# Tuning a minibinder, one candidate at a time

The target was a DUF3253 domain-containing protein from Methylobacteriaceae.

Target sequence: MTLTDSQRDALSALRAAGGEGAIDRHGGVVAAGERLPFLADTWLRLVTLGLVAGAGPLRIRLTAAGEVAVTPRGRKVDPRLLRTDNTPTPAHPGAE

Starting binder: SSLTYATLVVKNSMQSVTAENAEETVNSVEDEFLDDILKVFEKLVKAKGYKEALKYVNIARSKKSVKAKRKYMFKFLKMLAKEKAAQ

Structure prediction before any mutation:
């Protein structure tokens, strides 16, 4: 699985904030009292990929796959997907 | 976009709705997104074969007022939770 930089950064930010957040009215995510600077398109893609899933009313959480995908070392993600990880960061400037 | 937001909310709700959180879920949706959210709900519950929930979301979509739409969205979410649990 090849993630964009925005997708990887969003997963890392969510994990660093405790792994769960709330969807705000603009499709962003608030975690640990801080709005994570990523676009709704990024979060929707992570849900579609199964790396984030619903945890309650307008709440999302990292899945087991999401935890694996964001792990810095010893990641057990399919090596074939890692070998093809050449997707550039898309034009979704969600960082603020 | 509003469709991206609506899709995110619907996918989240399909995964997490319970009879206990249905009211909070309805109340969390802003008026301006209500039609898009109901439209996306209709598509996904139809695809999943949740026949009873489908009836309620179609009733909600047929209503003219926001108040009526929310009333039937609440009934829809309660039925969706029930049909999910039955699977």
């Amino acid at each position: 699985m090849t993630l964009t930089d925005s997708q990887r950064d969003a997963l890392s930010a969510l994990r660093a904030a405790g792994g769960e957040g709330a969807i705000d009215r603009h499709g962003g995510v608030v975690a640990a009292g801080e709005r994570l600077p990523f676009l709704a398109d990024t979060w929707l893609r992570l849900v579609t990929l199964g790396l984030v899933a619903g945890a309650g009313p307008l709440r999302i959480r990292l899945t087991a796959a999401g935890e694996v995908a964001v792990t810095p070392r010893g990641r057990k993600v399919d090596p074939r997907l890692l070998r093809t990880d050449n997707t550039p960061t898309p034009a979704h400037p969600g960082a603020e | 976009s509003s469709l991206t937001y609506a899709t995110l909310v619907v996918k989240n709700s399909m995964q997490s709705v319970t009879a206990e959180n249905a009211e909070e879920t309805v109340n969390s949706v802003e008026d301006e997104f209500l039609d898009d959210i109901l439209k996306v709900f209709e598509k996904l519950v139809k695809a999943k074969g949740y026949k009873e929930a489908l009836k309620y979301v179609n009733i909600a979509r047929s209503k003219k007022s926001v108040k009526a739409k929310r009333k039937y969205m609440f009934k829809f979410l309660k039925m969706l939770a029930k049909e999910k649990a039955a699977q």

All structures and binding outcomes here were computed rather than measured.

## 1. Asparagine 12 to glycine, glutamine 15 to glutamate

In the binder's first helix, Asn12 touched target Ile23 and hydrogen-bonded to the Gly56 backbone. Gln15 lay against target Ala53 and Gly54, bonding to the latter's backbone. According to the model, mutating both likely had little effect on binding, so the starting design remained the parent sequence.

Glu15 made no lasting contact, but Gly12 formed a backbone hydrogen bond with target Gly54. Elsewhere, binder Thr25 reached target Pro57, while binder Glu30 stopped packing against target Arg25. Gains and losses may have cancelled.

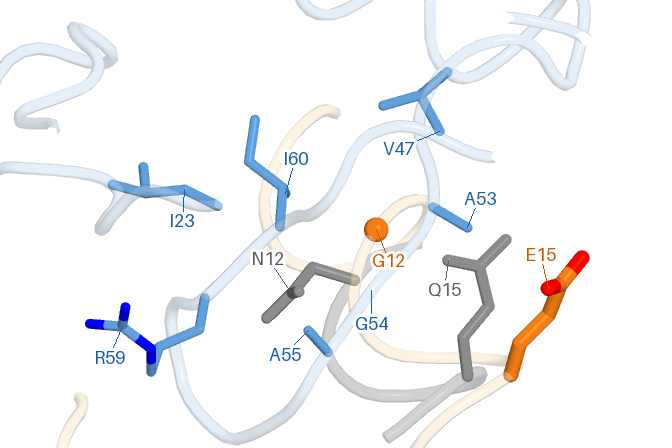
Asparagine 12 to glycine and glutamine 15 to glutamate, with old side chains gray, new ones orange, and target residues, including Ile23, Ala53 and Gly54, blue. The close-ups each come from a single predicted structure, whose polar contacts are dashed; a bond that most other predictions lack is treated as absent in the text.

## 2. Tyrosine 5 to aspartate, glutamate 30 to aspartate

Tyr5, in the first helix, rested against target Arg25 and Gly27, and Glu30, in a binder loop, formed a salt bridge with that arginine. This candidate was predicted to fall far short of the parent sequence and was dropped.

The model could not place it reliably on the target. Losing the aromatic ring and shortening the salt-bridging side chain could each have contributed.

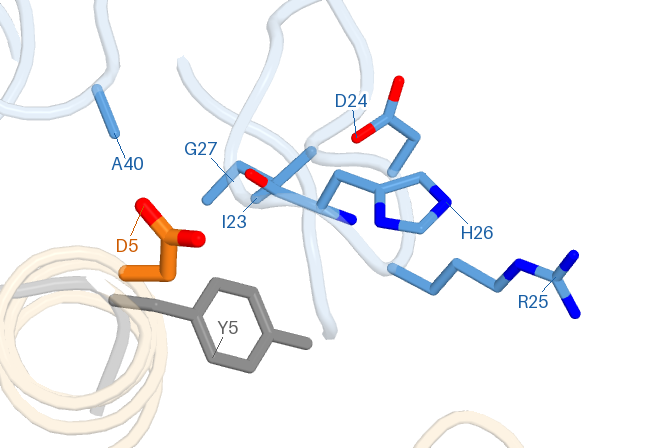
Tyrosine 5 to aspartate, beside target Asp24, Arg25 and Gly27.

## 3. Tyrosine 5 to glutamate, glutamate 24 to serine

Tyr5 leaned on the target's Arg25 and Gly27, while Glu24, in the binder's second helix, touched target Pro57. Between parent and candidate, the better predicted binder was the parent, by a wide margin.

No dependable binding mode emerged. An acid may be a poor substitute for a ring so near target Asp24, though the smaller Ser24 could share the blame.

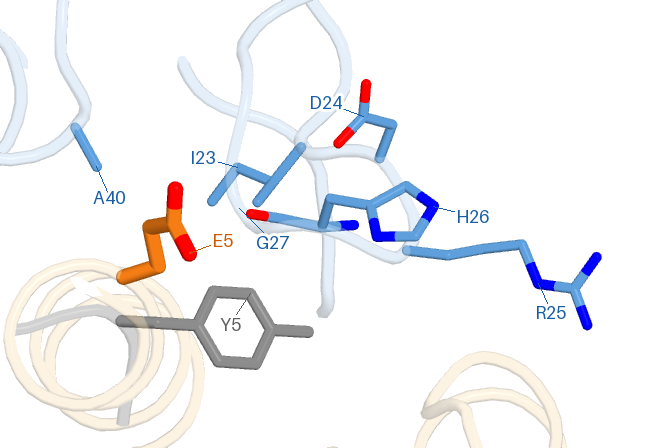
Tyrosine 5 to glutamate, with the target stretch from Ile23 to Gly27.

## 4. Glutamine 15 to methionine, glutamate 30 to phenylalanine

Gln15 hydrogen-bonded to the target's Gly54 backbone, and Glu30 paired with target Arg25. The model suggested that these mutations likely weakened binding, and neither was kept.

The candidate's placement was uncertain. Neither hydrophobic side chain could reproduce its predecessor's polar interaction, a plausible cost that could not be divided between them.

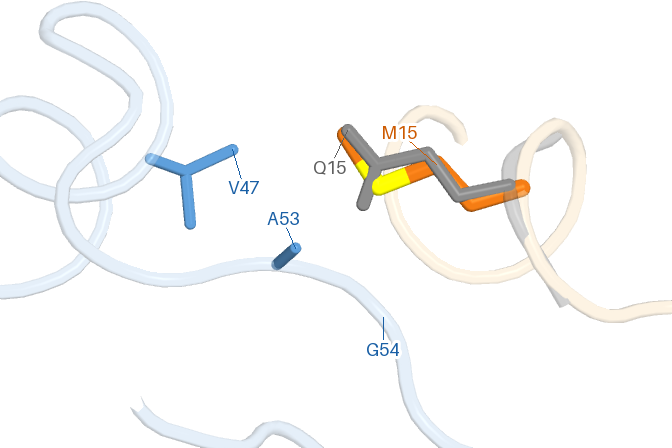
Glutamine 15 to methionine, near target Val47, Ala53 and Gly54.

## 5. Leucine 8 to tyrosine

Leu8, in the first helix, nestled among target Ile23, Gly27, Trp43 and Leu44. In the predictions, the tyrosine candidate trailed far behind the parent sequence.

It had no trustworthy docked structure. Tyrosine was probably too bulky for this hydrophobic pocket, and its hydroxyl would have been costly to bury.

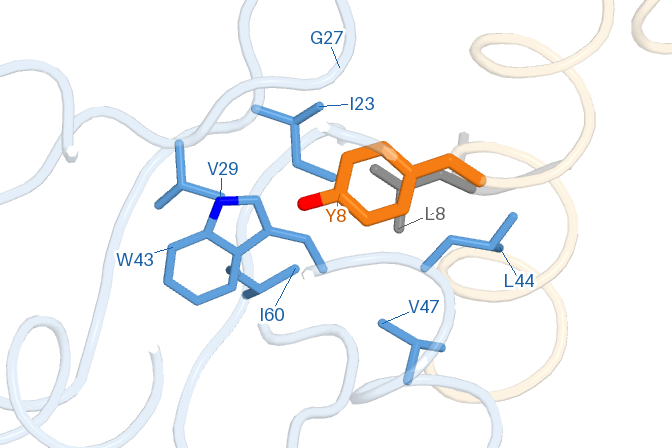
Leucine 8 to tyrosine, among target Ile23, Trp43 and Leu44.

## 6. Glutamate 30 to arginine

This mutation reversed the charge of Glu30, the loop residue paired with target Arg25. Of the two sequences, the parent was expected to bind better, and it stayed.

The model did not settle on a complex. The likely reason was that an attraction to Arg25 had become a repulsion between positive charges.

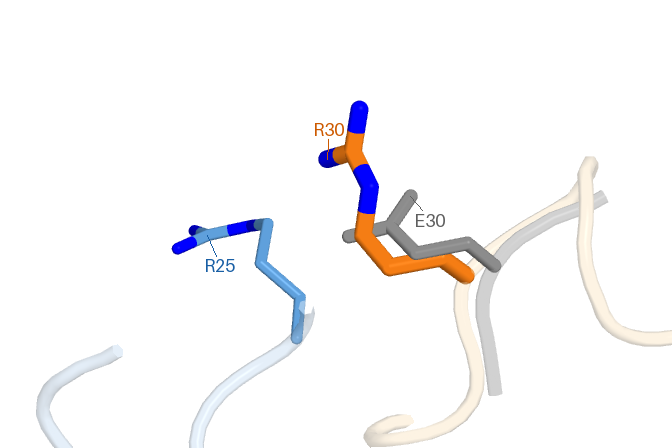
Glutamate 30 to arginine, with target Arg25.

## 7. Valine 29 to tyrosine, leucine 44 to methionine

Neither Val29, in a binder loop, nor the binder's own Leu44, in its third helix, consistently touched the target. The model indicated that the pair likely strengthened binding greatly, and this candidate became the parent sequence.

Tyr29 and Met44 made no consistent target contact either, so the contacts did not explain the gain. One or both may have steadied the binder's fold.

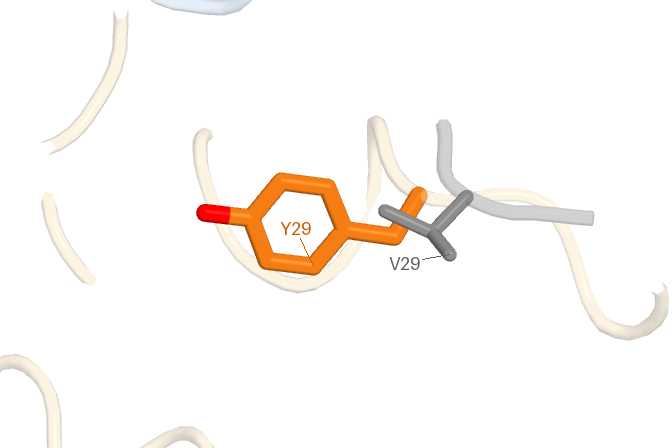
Valine 29 to tyrosine, with no target residue near enough to show.

## 8. Leucine 8 to glutamine

In the new parent, Leu8 still sat among target Ile23, Gly27, Trp43 and Leu44. Set against that parent, the glutamine candidate was predicted to do far worse.

Gln8 hydrogen-bonded to the target's Gly27 backbone and still touched Leu44, but lost Ile23 and Trp43. The new bond apparently could not pay for putting a polar amide in a greasy pocket.

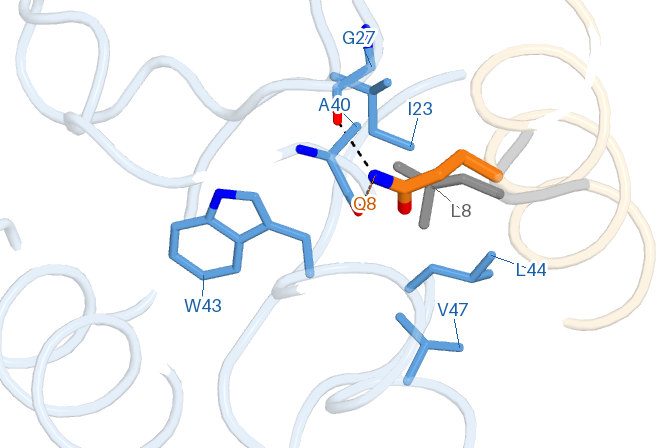
Leucine 8 to glutamine, with target Ile23, Gly27, Trp43 and Leu44.

## 9. Threonine 4 to valine, serine 13 to alanine

In the first helix, Thr4 touched target Ala40 and Asp41 and hydrogen-bonded to the latter, while Ser13 had no regular target partner. Between parent and candidate, the better predicted binder was the candidate, so both mutations were carried forward.

Val4 gave up the hydrogen bond but kept both neighbors and reached target Leu44. Binder Tyr29 also met target Leu58. Valine, which replaces threonine's hydroxyl with a methyl, may have suited this partly nonpolar target helix. Ala13 stayed off the interface but could have stabilized the binder's helix, so neither mutation earned sole credit.

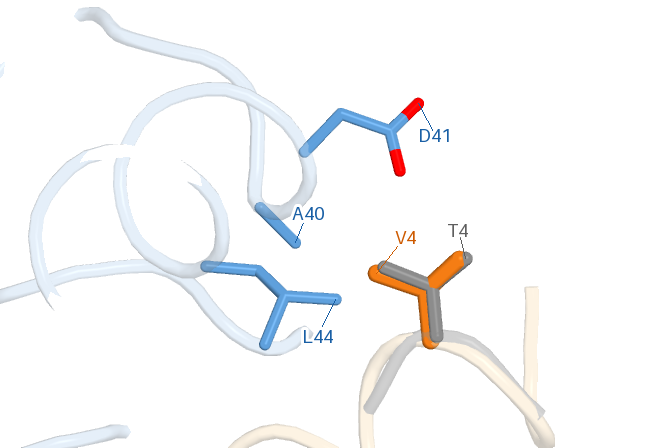
Threonine 4 to valine, beside target Ala40, Asp41 and Leu44.

## 10. Tyrosine 5 to leucine, lysine 11 to isoleucine

Tyr5 contacted target Arg25 and Gly27, and Lys11, farther along the same helix, lay across target Leu44 and Val47. By the model's account, the pair likely left binding about the same, and the parent sequence was retained.

Leu5 held on to Arg25 but not Gly27, and Ile11 only grazed the lysine's partners. A sizeable uncharged side chain seemed able to do much of the tyrosine's job.

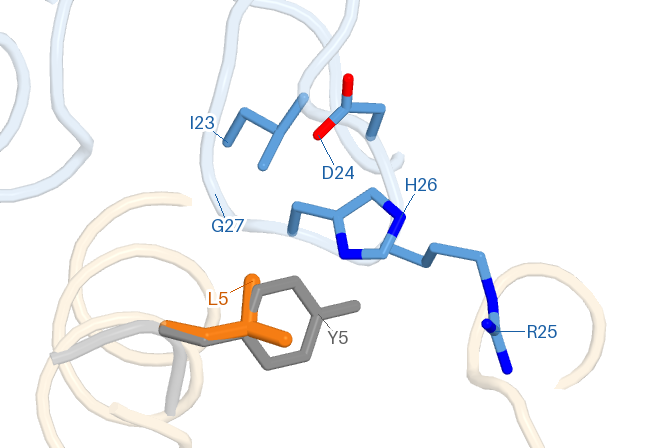
Tyrosine 5 to leucine, near target Arg25, His26 and Gly27.

## 11. Threonine 7 to isoleucine, valine 9 to tryptophan

From the first helix, Thr7 touched target Leu44 and Val9 touched target Leu58. The candidate's computed standing was far below the parent's.

No convincing complex was found. Tryptophan may have overfilled valine's space, though the effect of Ile7 could not be separated out.

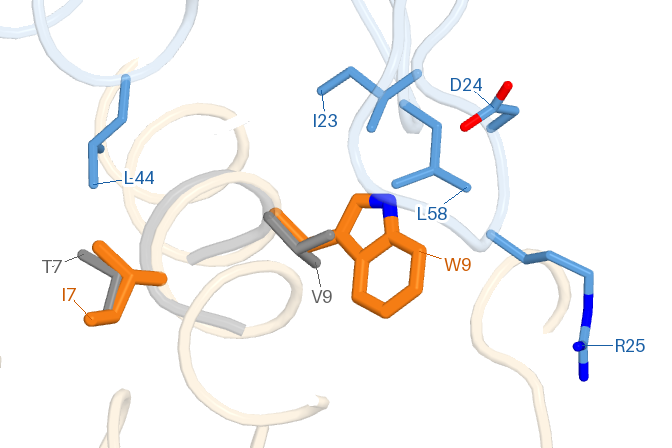
Threonine 7 to isoleucine and valine 9 to tryptophan, overlaid on the parent's pose near target Ile23, Leu44 and Leu58.

## 12. Glutamate 24 to lysine, glutamate 30 to lysine

Glu24 rested on target Pro57, and Glu30 supplied the salt bridge to target Arg25. Of the two sequences, the parent was by far the better predicted binder.

Lys24 still met Pro57, but Lys30 hardly reached Arg25 and the salt bridge was gone. Repulsion probably contributed, as with arginine at position 30, although Lys24 may have added its own cost.

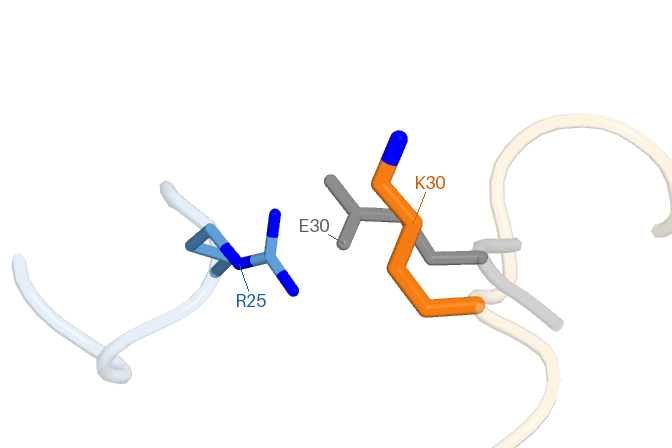
Glutamate 30 to lysine, with target Arg25.

## 13. Glutamine 15 to arginine, glutamate 24 to lysine

Gln15 touched target Ala53 and bonded to the Gly54 backbone, while Glu24 met target Pro57. The model suggested that these mutations likely reduced binding sharply.

Arg15 and Lys24 kept the packing, but the hydrogen bond disappeared. The first candidate had lost that bond with little net effect, so added positive charge or arginine's bulk may have mattered more.

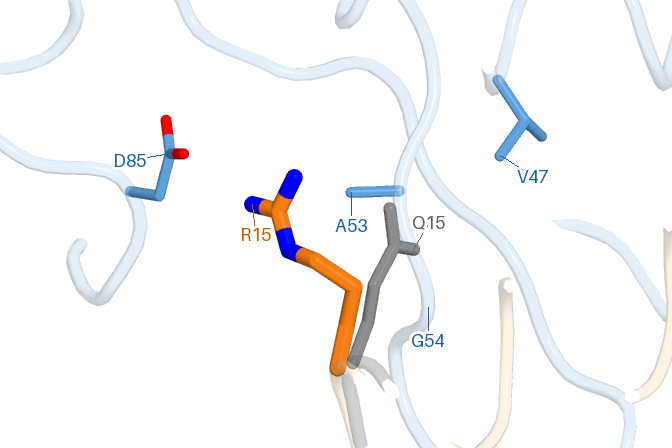
Glutamine 15 to arginine, with target Val47, Ala53, Gly54 and Asp85.

## 14. Valine 4 to leucine, tyrosine 5 to alanine

Val4 sat against target Ala40, Asp41 and Leu44, and Tyr5 against target Arg25 and Gly27. This pair was predicted to underperform the parent sequence badly.

Leu4 only skimmed valine's partners, Ala5 touched just target His26, and binder Leu8 lost target Leu44. A longer side chain beside a much shorter one may have changed how the helix was seated.

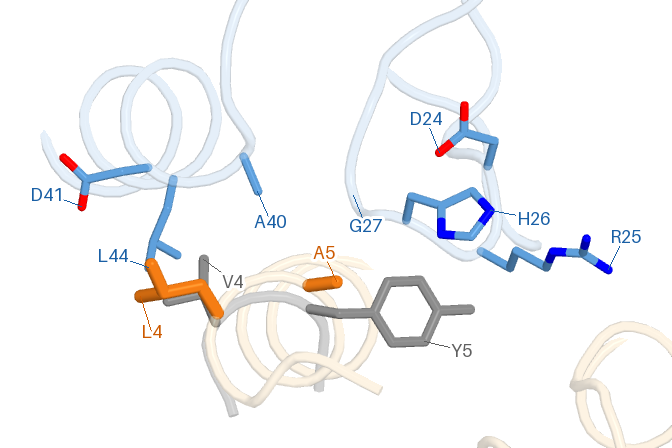
Valine 4 to leucine and tyrosine 5 to alanine, near target Arg25, His26, Ala40 and Leu44.

## 15. Tyrosine 5 to arginine

Here Tyr5, the neighbor of target Arg25 and Gly27, was mutated alone. Between the two sequences, the predictions strongly favored the parent.

Arg5 touched target Arg25, His26 and Gly27 and hydrogen-bonded to the Arg25 backbone, so contacts alone did not explain the drop. Placing a positive charge beside Arg25 may have outweighed them.

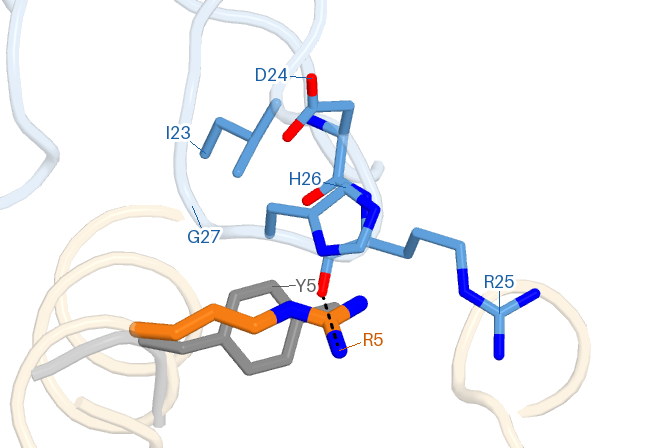
Tyrosine 5 to arginine, beside target Arg25, His26 and Gly27.

## 16. Valine 4 to alanine, tyrosine 29 to arginine

Val4 met the target helix at Ala40, Asp41 and Leu44, while the binder's Tyr29 leaned on target Leu58. According to the model, the pair likely weakened binding greatly.

The docking was too uncertain to read contacts from. Both mutations reduced hydrophobic character at the interface, and either could have been responsible.

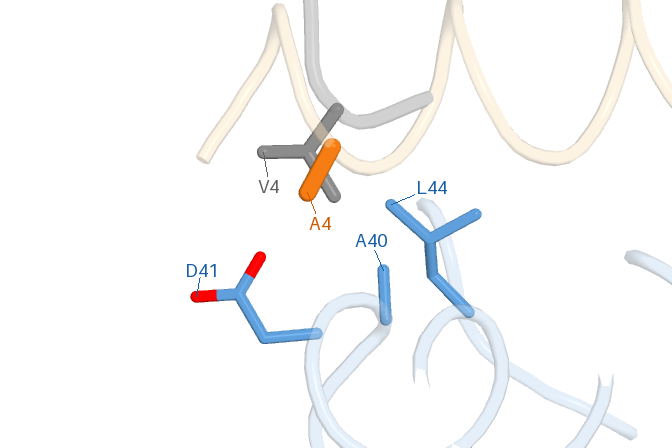
Valine 4 to alanine, with target Ala40, Asp41 and Leu44.

## 17. Asparagine 12 to valine

Asn12 touched target Ile23 and hydrogen-bonded to the Gly56 backbone. The valine candidate was predicted to outperform the parent sequence and replaced it.

Val12 lost the hydrogen bond but fitted against target Ile23 and Gly54, while binder Leu8 let go of target Gly27. Nonpolar packing was apparently worth more here than the amide's bond, which the first candidate had also managed without.

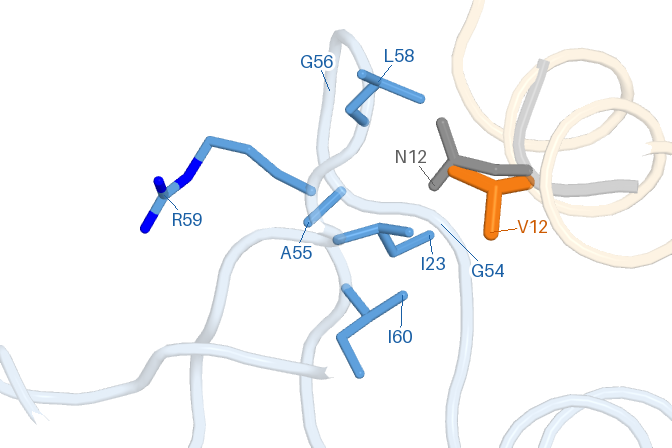
Asparagine 12 to valine, among target Ile23, Gly54, Gly56 and Ile60.

## What this target wants from a binder

The best design was candidate 17, predicted to bind far better than the start. It carried threonine 4 to valine, asparagine 12 to valine, serine 13 to alanine, valine 29 to tyrosine and leucine 44 to methionine.

Final binder: SSLVYATLVVKVAMQSVTAENAEETVNSYEDEFLDDILKVFEKMVKAKGYKEALKYVNIARSKKSVKAKRKYMFKFLKMLAKEKAAQ

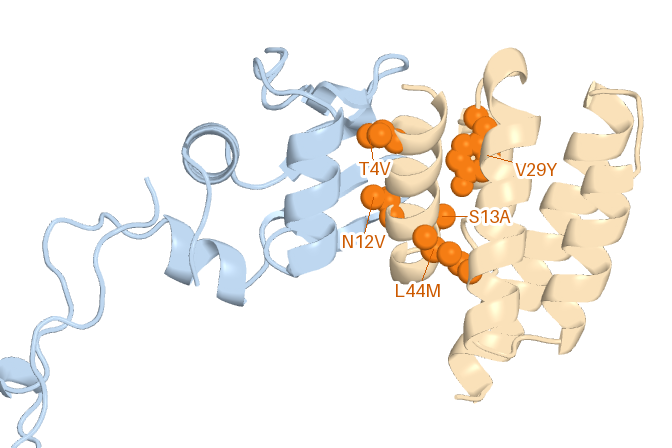
The final complex, with the target pale blue, the binder pale orange and side chains that differ from the start as orange spheres.

The predictions favored a first helix with a closely fitted, largely nonpolar face. That meant leucine at position 8 against target Ile23, Trp43 and Leu44, valine at 12 against Ile23 and Gly54, and a large uncharged residue at 5 against Arg25. Valine also appeared to suit position 4, though it was only tested alongside other mutations.

Around that core, binder Gln15 and Ser16 hydrogen-bonded to the target backbone, and binder Val9, Glu24, Ser28 and Tyr29 helped cover the target's Pro57–Leu58 loop. Glutamate was preferred at position 30, and in the final design binder Glu32 joined it in pairing with target Arg25. The binder's Tyr29 and Met44 were favored together, for reasons that remained unclear.

The predictions argued against tyrosine or glutamine at position 8 and against positive charge at 5 or 30, near target Arg25. Less directly, paired mutations warned against acids or alanine at 5, tryptophan at 9, and positive charge at 15 or 24. At positions 5, 8 and 12, the model preferred well-fitted hydrophobic packing to an extra hydrogen bond.